# Substitutions in a minibinder against a Spirosoma T9SS sorting-domain protein

The target was a T9SS type A sorting domain-containing protein from Spirosoma, possibly represented here by a single domain.

Target sequence: MPVALVSFTAKVQEDRTVGLAWTTSLETNNKGFLIERSKDLTRFEKVGEVTEIGANSNALKSYHLTDFTPYQGTSYYRLTQIDLDGKTTVFQDKVVSVVLRDGAYGVFPNPVINDQQFRLSLDEPETAVINFYGVDGRTMPFQKVGVESGNLLMKVTGKLSSGVYILTVGERGQLRKHRLVVE

Starting binder, 63 residues: MTKQEAEVELASELAVLIRISRHIKKNVAAGTEEGKKRARTPASQFGDALKPFNEALDRLLAF

This is the structural model for those sequences.
């Protein structure tokens, strides 16, 4: 047996990536490992490889790999061991899964009372595509002021009259809309 | 695909590269050989992530 797998686990991390960890108790002729991800257990795609394996081992060895692009919702993970000669062993009976739920997205405070600043809860404050509109469709200018506890502080730079506004947020392949009331 | 959708796609691929870079930075922060060794996996994943980033960029530039 080229590799004896003790454990294979997946855990959602604080930055909403997935940490994969596995431990072996025996490794012979091991070139490395391949991690794959699937939505439905029928089609798997590559997440990454660990290929800097030392000599044969009869001791416990632990490995880690991060999935930086987990699916929204359920992700299934599969571990494959690769021999030095390229032959593979897929641990099909050891597939693990995680569920990545939506964050607590929104605008705060809502309504905005006598102010031109508000906070946006999102996943990617540095790269999210954000637009701010009046109900008439007019684009409203704003600044990203800073990030506090994962919330983006926004300041409208033009006149912000009482009314209803639409904030759109594009991130991680999704587009969300938030209704903002200004008093 | 709209231009706005292409912009969101590109921003999403950039975010992936940034997430990987942060993990690499953490692994190499102490300047140890172990840290450099541990950074090789996310460095390989960074290389893989350039393809979808470049594809997203090409799609946006086609507008």
């Amino acid at each position: 047996m080229p590799v004896a797998l003790v454990s294979f686990t997946a855990k959602v991390q604080e930055d909403r990536t997935v940490g994969l960890a596995w431990t072996t108790s025996l490794e012979t002729n091991n070139k490395g490992f391949l991690i794959e991800r699937s939505k439905d257990l029928t089609r798997f795609e590559k997440v990454g490889e660990v290929t800097e394996i030392g000599a044969n081992s009869n001791a416990l060895k632990s490995y880690h790999l991060t999935d930086f692009t987990p699916y929204q919702g359920t992700s299934y993970y599969r571990l494959t061991q690769i021999d030095l000669d390229g032959k593979t062993t897929v641990f099909q009976d050891k597939v693990v899964s995680v569920v990545l739920r939506d964050g607590a997205y929104g605008v705060f405070p809502n309504p905005v009372i006598n102010d031109q600043q508000f906070r946006l809860s999102l996943d990617e404050p540095e790269t999210a595509v954000i637009n701010f509109y009046g109900v008439d469709g007019r684009t409203m200018p704003f600044q990203k002021v800073g990030v506090e506890s994962g919330n983006l502080l926004m300041k409208v730079t033009g006149k912000l009259s009482s009314g209803v506004y639409i904030l759109t947020v594009g991130e991680r392949g999704q587009l969300r809309k938030h209704r903002l009331v200004v008093e | 695909m709209t231009k706005q959708e292409a912009e969101v796609e590109l921003a999403s691929e950039l975010a992936v590269l940034i997430r990987i870079s942060r993990h690499i930075k953490k692994n190499v922060a102490a300047g140890t050989e172990e840290g450099k060794k541990r950074a090789r996996t996310p460095a390989s994943q960074f290389g893989d992530a350039l393809k979808p980033f470049n594809e997203a960029l090409d799609r946006l530039l086609a507008f």

The site spanned several target strands and loops. Binder helix 1 ran from Val129, Gly170 and Arg172 past the acidic Glu124 and Glu126 to Phe68. Helix 2 also reached Phe68 and lay against Leu65, with salt bridges to the target's Lys46 and Glu52. Every structure, gain, loss and neutral effect described here was computed rather than measured.

In each variant, the substituted residues belong to the binder and their contact partners to the target.

## 1. Ser12Phe, Leu14Thr, Arg22His, Arg40Ala

In the starting design, Ser12 hydrogen-bonded to the backbone of Arg172 and Gly173, and Leu14 rested on Thr127. Arg22 and Arg40 formed salt bridges with Glu126 and Glu52, respectively.

Together, the four substitutions gave a large predicted loss. Phe12 lay against Thr69, Arg172 and Gly173 without the serine's hydrogen bonds, and the other three new residues made no lasting contact. Losing so many polar interactions probably mattered, though no single substitution could be blamed.

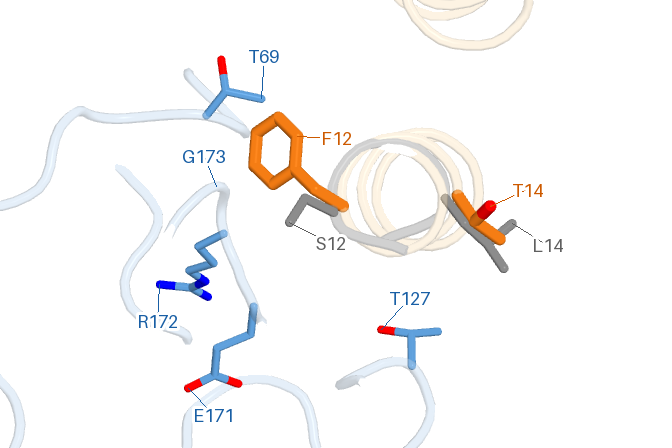
Ser12Phe and Leu14Thr near target Thr69, Thr127, Arg172 and Gly173, with old side chains gray, new ones orange and target residues blue. Dashes in these pictures mark polar contacts in a single prediction; the text follows the consensus of the predictions, so the two can differ.

## 2. Val8Ile, Lys37Arg, Thr41Ile, Pro42Glu

Val8 sat against Val129 and Gly170, and Thr41 against Leu65. Lys37 only grazed Glu52, as Pro42 did Phe68.

This variant was expected to be a stronger binder and became the current lead. Ile8 contacted Gly170, Gly173 and Leu175, Ile41 spanned Val50 and Leu65, and Glu42 leaned on Phe68, while Arg37 had no stable partner. Elsewhere, binder Arg38 gained contact with His64 and binder His23 lost Thr66. Broader nonpolar contact was a plausible cause, but the credit belonged to the set.

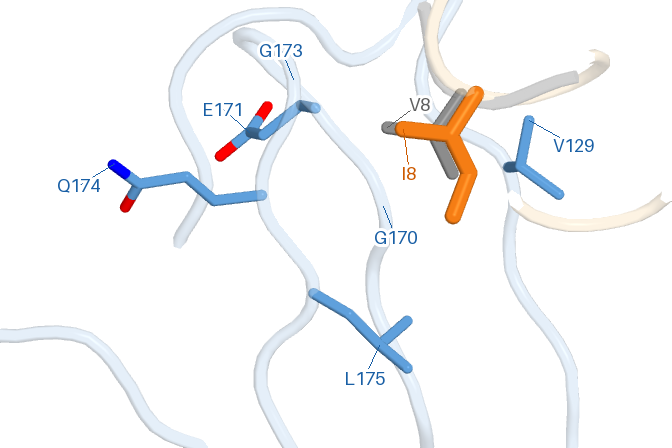
Val8Ile beside target Val129, Gly170, Gly173 and Leu175.

## 3. Ile20Phe

Ile20, in helix 1, lay against the ring of Phe68. The substitution was predicted to destabilize the complex severely, and the lead was kept.

Phe20 still touched Phe68, so the contacts did not explain the loss. A rigid aromatic ring may have fitted poorly where several binder side chains already converged.

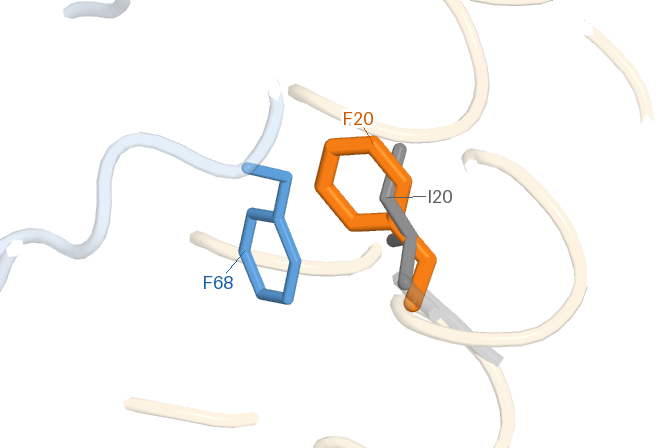
Ile20Phe next to target Phe68.

## 4. Arg38Lys

Arg38, in helix 2, rested against His64. Lysine was predicted to be neutral here and was not adopted. It kept the contact and the positive charge, suggesting that arginine's guanidinium group offered nothing special.

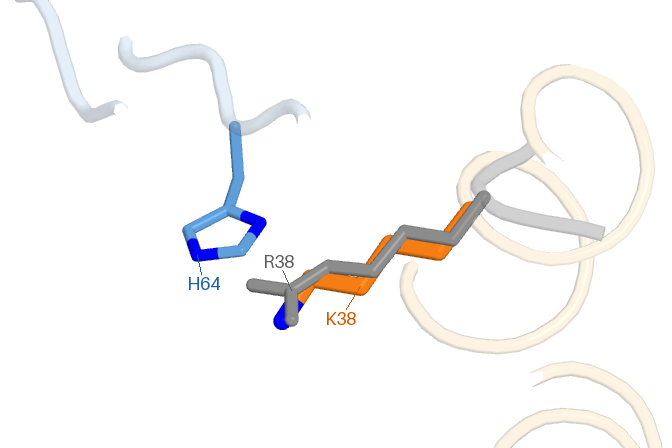
Arg38Lys next to target His64.

## 5. Ile41Glu

Ile41 covered the nonpolar pair Val50 and Leu65. Glutamate brought neither a predicted gain nor a loss, and isoleucine stayed.

Glu41 kept Val50 but not Leu65. Binder Arg37 and Arg40 gained contact with Glu52, while binder Gln45 lost its hydrogen bond to the Val47 backbone. These shifts may have balanced out, and the position did not appear to require a hydrophobic residue.

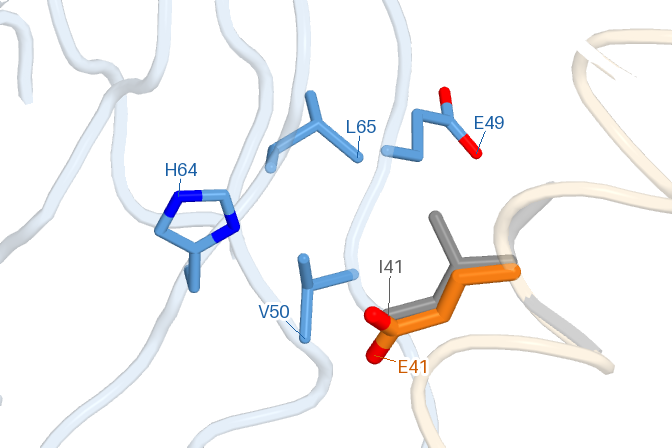
Ile41Glu among target Glu49, Val50, His64 and Leu65.

## 6. Arg38Pro

This variant replaced the arginine lying against His64 with a short, cyclic residue. Predicted binding was essentially unchanged, and the lead stood.

Pro38 had no persistent target contact. Taken with the lysine result, this suggested that touching His64 contributed little.

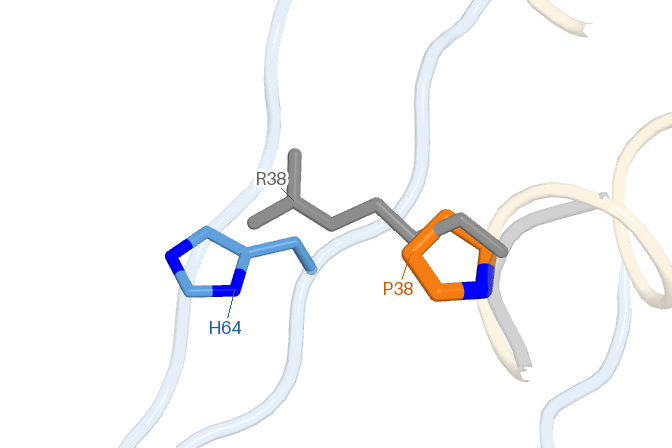
Arg38Pro near target His64.

## 7. Ala11Val

Ala11, in helix 1, only brushed Thr127 and Val129. The substitution was predicted to be neutral and was not carried forward. Valine made fuller contact with both residues, so there seemed to be room for a larger side chain but little reward for it.

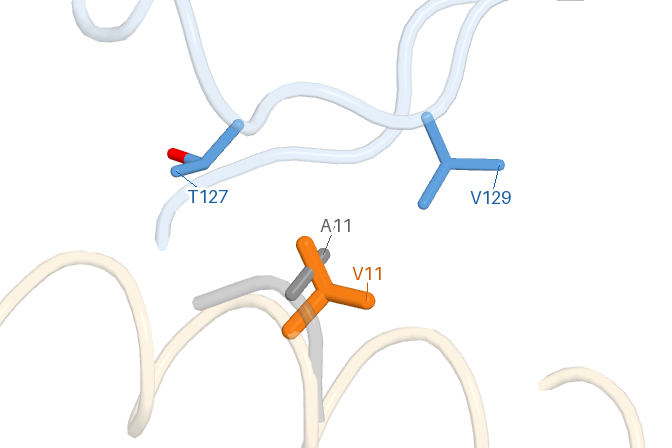
Ala11Val facing target Thr127 and Val129.

## 8. Ala11Pro

The same alanine, at the fringe of Thr127 and Val129, became proline. The variant was expected to bind about as well as the current lead, which was retained.

Pro11 settled against both residues, and binder Arg40 gained contact with Glu52. Proline usually strains a helix, so either the models tolerated it here or the added contact offset its cost.

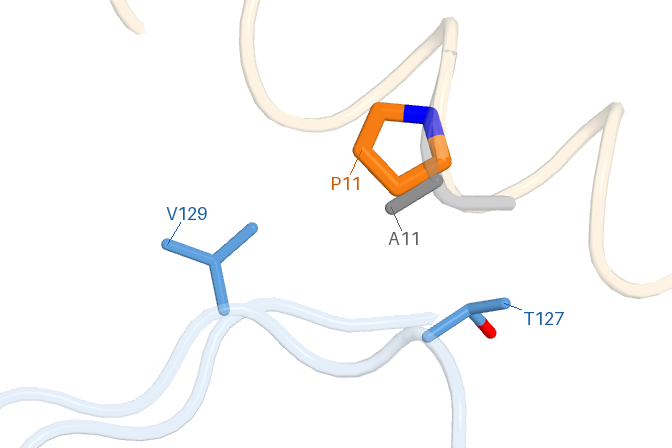
Ala11Pro facing target Thr127 and Val129.

## 9. Pro52Lys

Pro52 sat in helix 2 with no regular target partner. Replacing it was predicted to be beneficial, and this variant became the current lead.

Lys52 also lacked a steady contact, leaving the gain without a direct explanation. Restoring a backbone amide hydrogen may have steadied the helix, or the positive charge may have attracted acidic target residues at a distance.

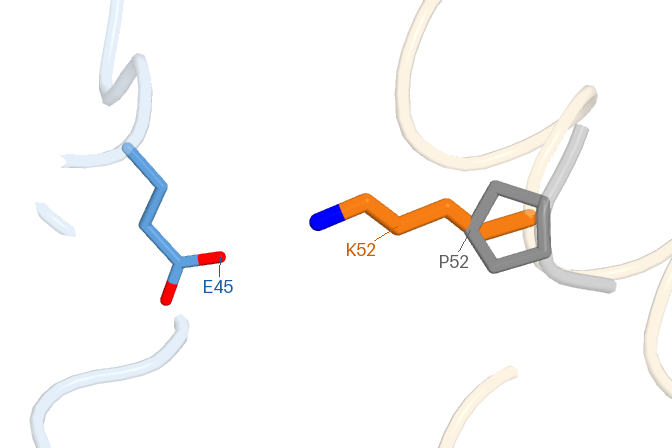
Pro52Lys in the binder, shown with target Glu45.

## 10. Ala15Lys, Val16Ile, Arg37Gln, Ile41Arg

Ala15 fitted against Glu124 and Thr127, Val16 against Thr69, and Ile41 against Val50 and Leu65. Arg37 skimmed Glu52. The combination was expected to be a much weaker binder and was dropped.

Ile16 and Gln37 behaved like their predecessors. Arg41 kept both nonpolar contacts, adding a salt bridge to Glu52 and a hydrogen bond to the His64 backbone. However, Lys15 made no lasting contact, binder Leu14 left Thr127, and binder Arg22 and Arg40 lost their salt bridges. The long lysine may have displaced helix 1, and Arg41 may have competed with Arg40 for Glu52, but neither was tested alone.

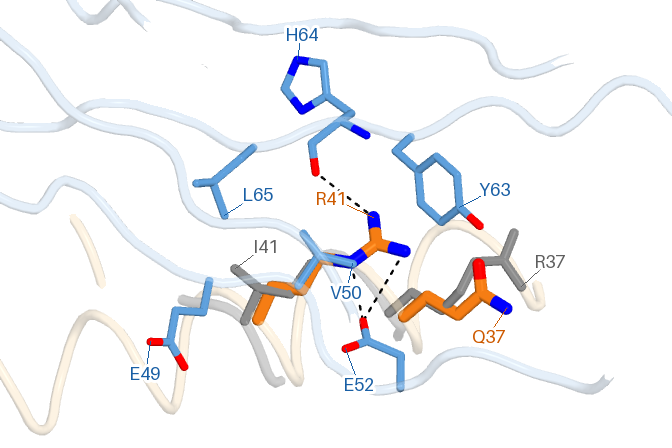
Ile41Arg and Arg37Gln near target Val50, Glu52, His64 and Leu65.

## 11. Lys3Arg, Ala15Gly, Val16Ala, Arg37Glu

Lys3 had no consistent partner, Ala15 met Glu124 and Thr127, Val16 met Thr69, and Arg37 lightly touched Glu52. The set had no appreciable predicted effect, so the lead was unchanged.

Arg3 stayed unengaged, Gly15 and Ala16 kept only faint contacts, and Glu37 grazed Val50. Binder Arg19 gained contact with Arg172, and binder Gln45 with Leu65. Smaller residues at 15 and 16 appeared tolerable, at least in this combination.

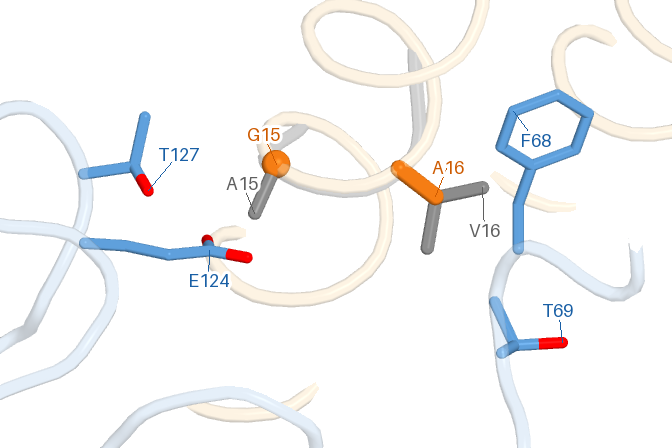
Ala15Gly and Val16Ala near target Phe68, Thr69, Glu124 and Thr127.

## 12. Leu14Ala

Leu14 reached from helix 1 onto Thr127. Shortening it produced a predicted loss, and leucine was retained.

Ala14 scarcely reached the threonine, and the salt bridge from binder Asp48 to Lys46 also disappeared. Leucine's length probably helped seat the binder, although the distant change in helix 2 had no obvious cause.

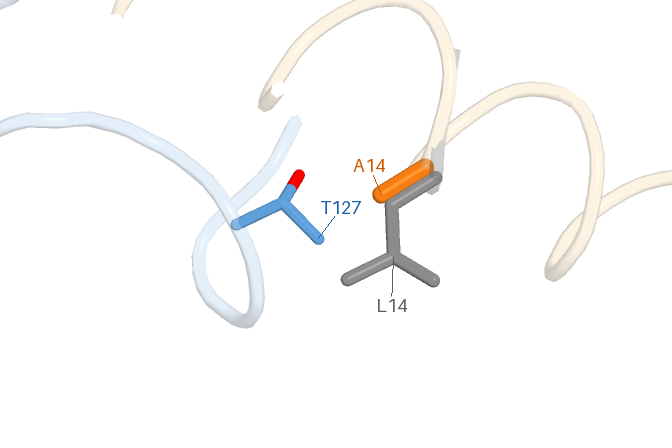
Leu14Ala beside target Thr127.

## 13. Glu13Arg, Ala15Gly, Ala39Val, Phe63His

Of these four residues, only Ala15 had regular contacts, with Glu124 and Thr127. The variant was predicted to be neutral and did not replace the lead.

Gly15 again touched its partners only lightly, and binder Arg19 again gained contact with Arg172. The other three positions remained off the interface, which probably explained their tolerance.

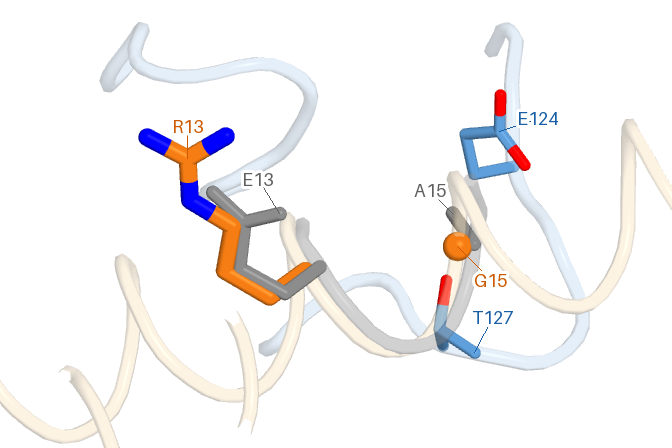
Ala15Gly and Glu13Arg, shown with target Glu124 and Thr127.

## 14. Ile8Gln

In the current lead, Ile8 occupied the patch formed by Val129, Gly170 and Leu175. Glutamine was predicted to be deleterious and was rejected.

Gln8 held no stable contact. Binder Ser12 also lost its hydrogen bond to the Arg172 backbone, and binder Ala15 lost Thr127. A polar amide likely suited this nonpolar patch poorly, loosening the neighbouring turns of helix 1.

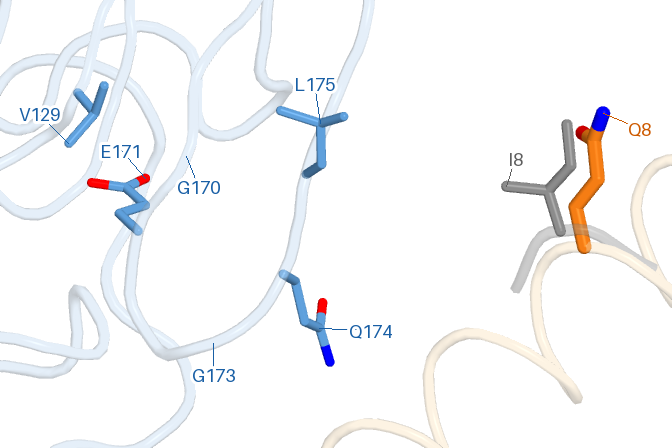
Ile8Gln near target Val129, Gly170 and Leu175.

## 15. Arg19Tyr

Arg19 formed a salt bridge with Glu124 and a hydrogen bond to the Phe68 backbone, despite lying near the like-charged Arg172. Tyrosine was predicted to destabilize the complex greatly and was not kept.

Tyr19 had many partners: it hydrogen-bonded to Glu124, Arg172 and the Asp15 backbone, and lay against Thr17 and Phe68. Binder Gln4, Ala11 and Val16 also gained contacts. Yet both of the arginine's polar links were gone, binder Ile8 lost Val129 and Gly170, and binder Ser12 lost its bond to Arg172. The ring apparently shifted helix 1, and the new contacts did not compensate.

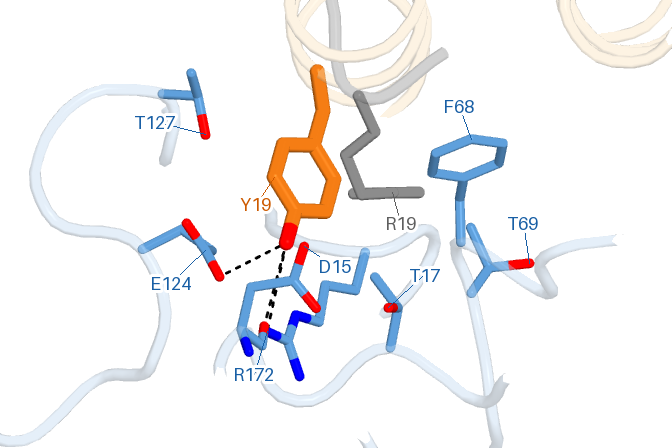
Arg19Tyr among target Asp15, Thr17, Phe68, Glu124 and Arg172.

## The resulting design

The best design was variant 9, carrying Val8Ile, Lys37Arg, Thr41Ile, Pro42Glu and Pro52Lys. It was expected to be a much stronger binder than the start, and its interface was modelled with confidence.

Final sequence: MTKQEAEIELASELAVLIRISRHIKKNVAAGTEEGKRRARIEASQFGDALKKFNEALDRLLAF

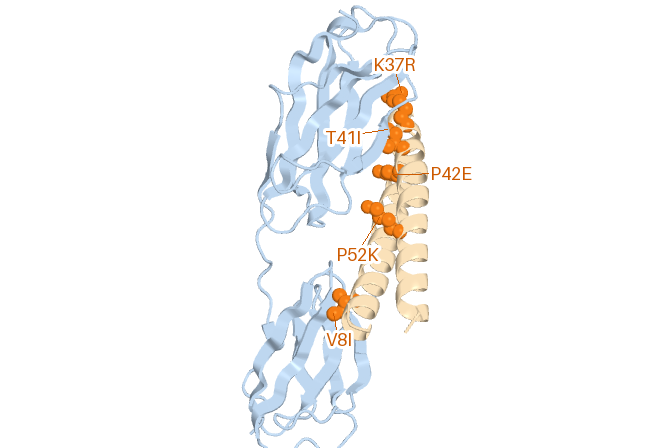
The whole final complex, with the target pale blue, the binder pale orange and side chains that differ from the start as orange spheres.

## What the predictions favor

Single substitutions gave the clearest guidance, and they pointed to binder helix 1. The predictions favor an aliphatic residue at 8 for the target's Val129, Gly170 and Leu175, leucine at 14 to reach Thr127, arginine at 19 for Glu124 and the Phe68 backbone, and isoleucine at 20 against Phe68. They disfavor glutamine at 8, alanine at 14, and aromatic rings at 19 or 20.

Grouped substitutions gave weaker support for keeping a small residue at binder position 15, a serine at 12 to bond with the Arg172–Gly173 backbone, and arginines at 22 and 40 for the target's Glu126 and Glu52. Binder His23, Gln45 and Asp48 also made polar contacts but were never varied.

Binder positions 11, 38 and 41 tolerated quite different side chains, and lysine was favored over proline at 52 without steady target contact. Overall, the predictions favor preserving the fit of helix 1 and its charge pairs, and avoiding bulky residues that add contacts while disrupting existing ones.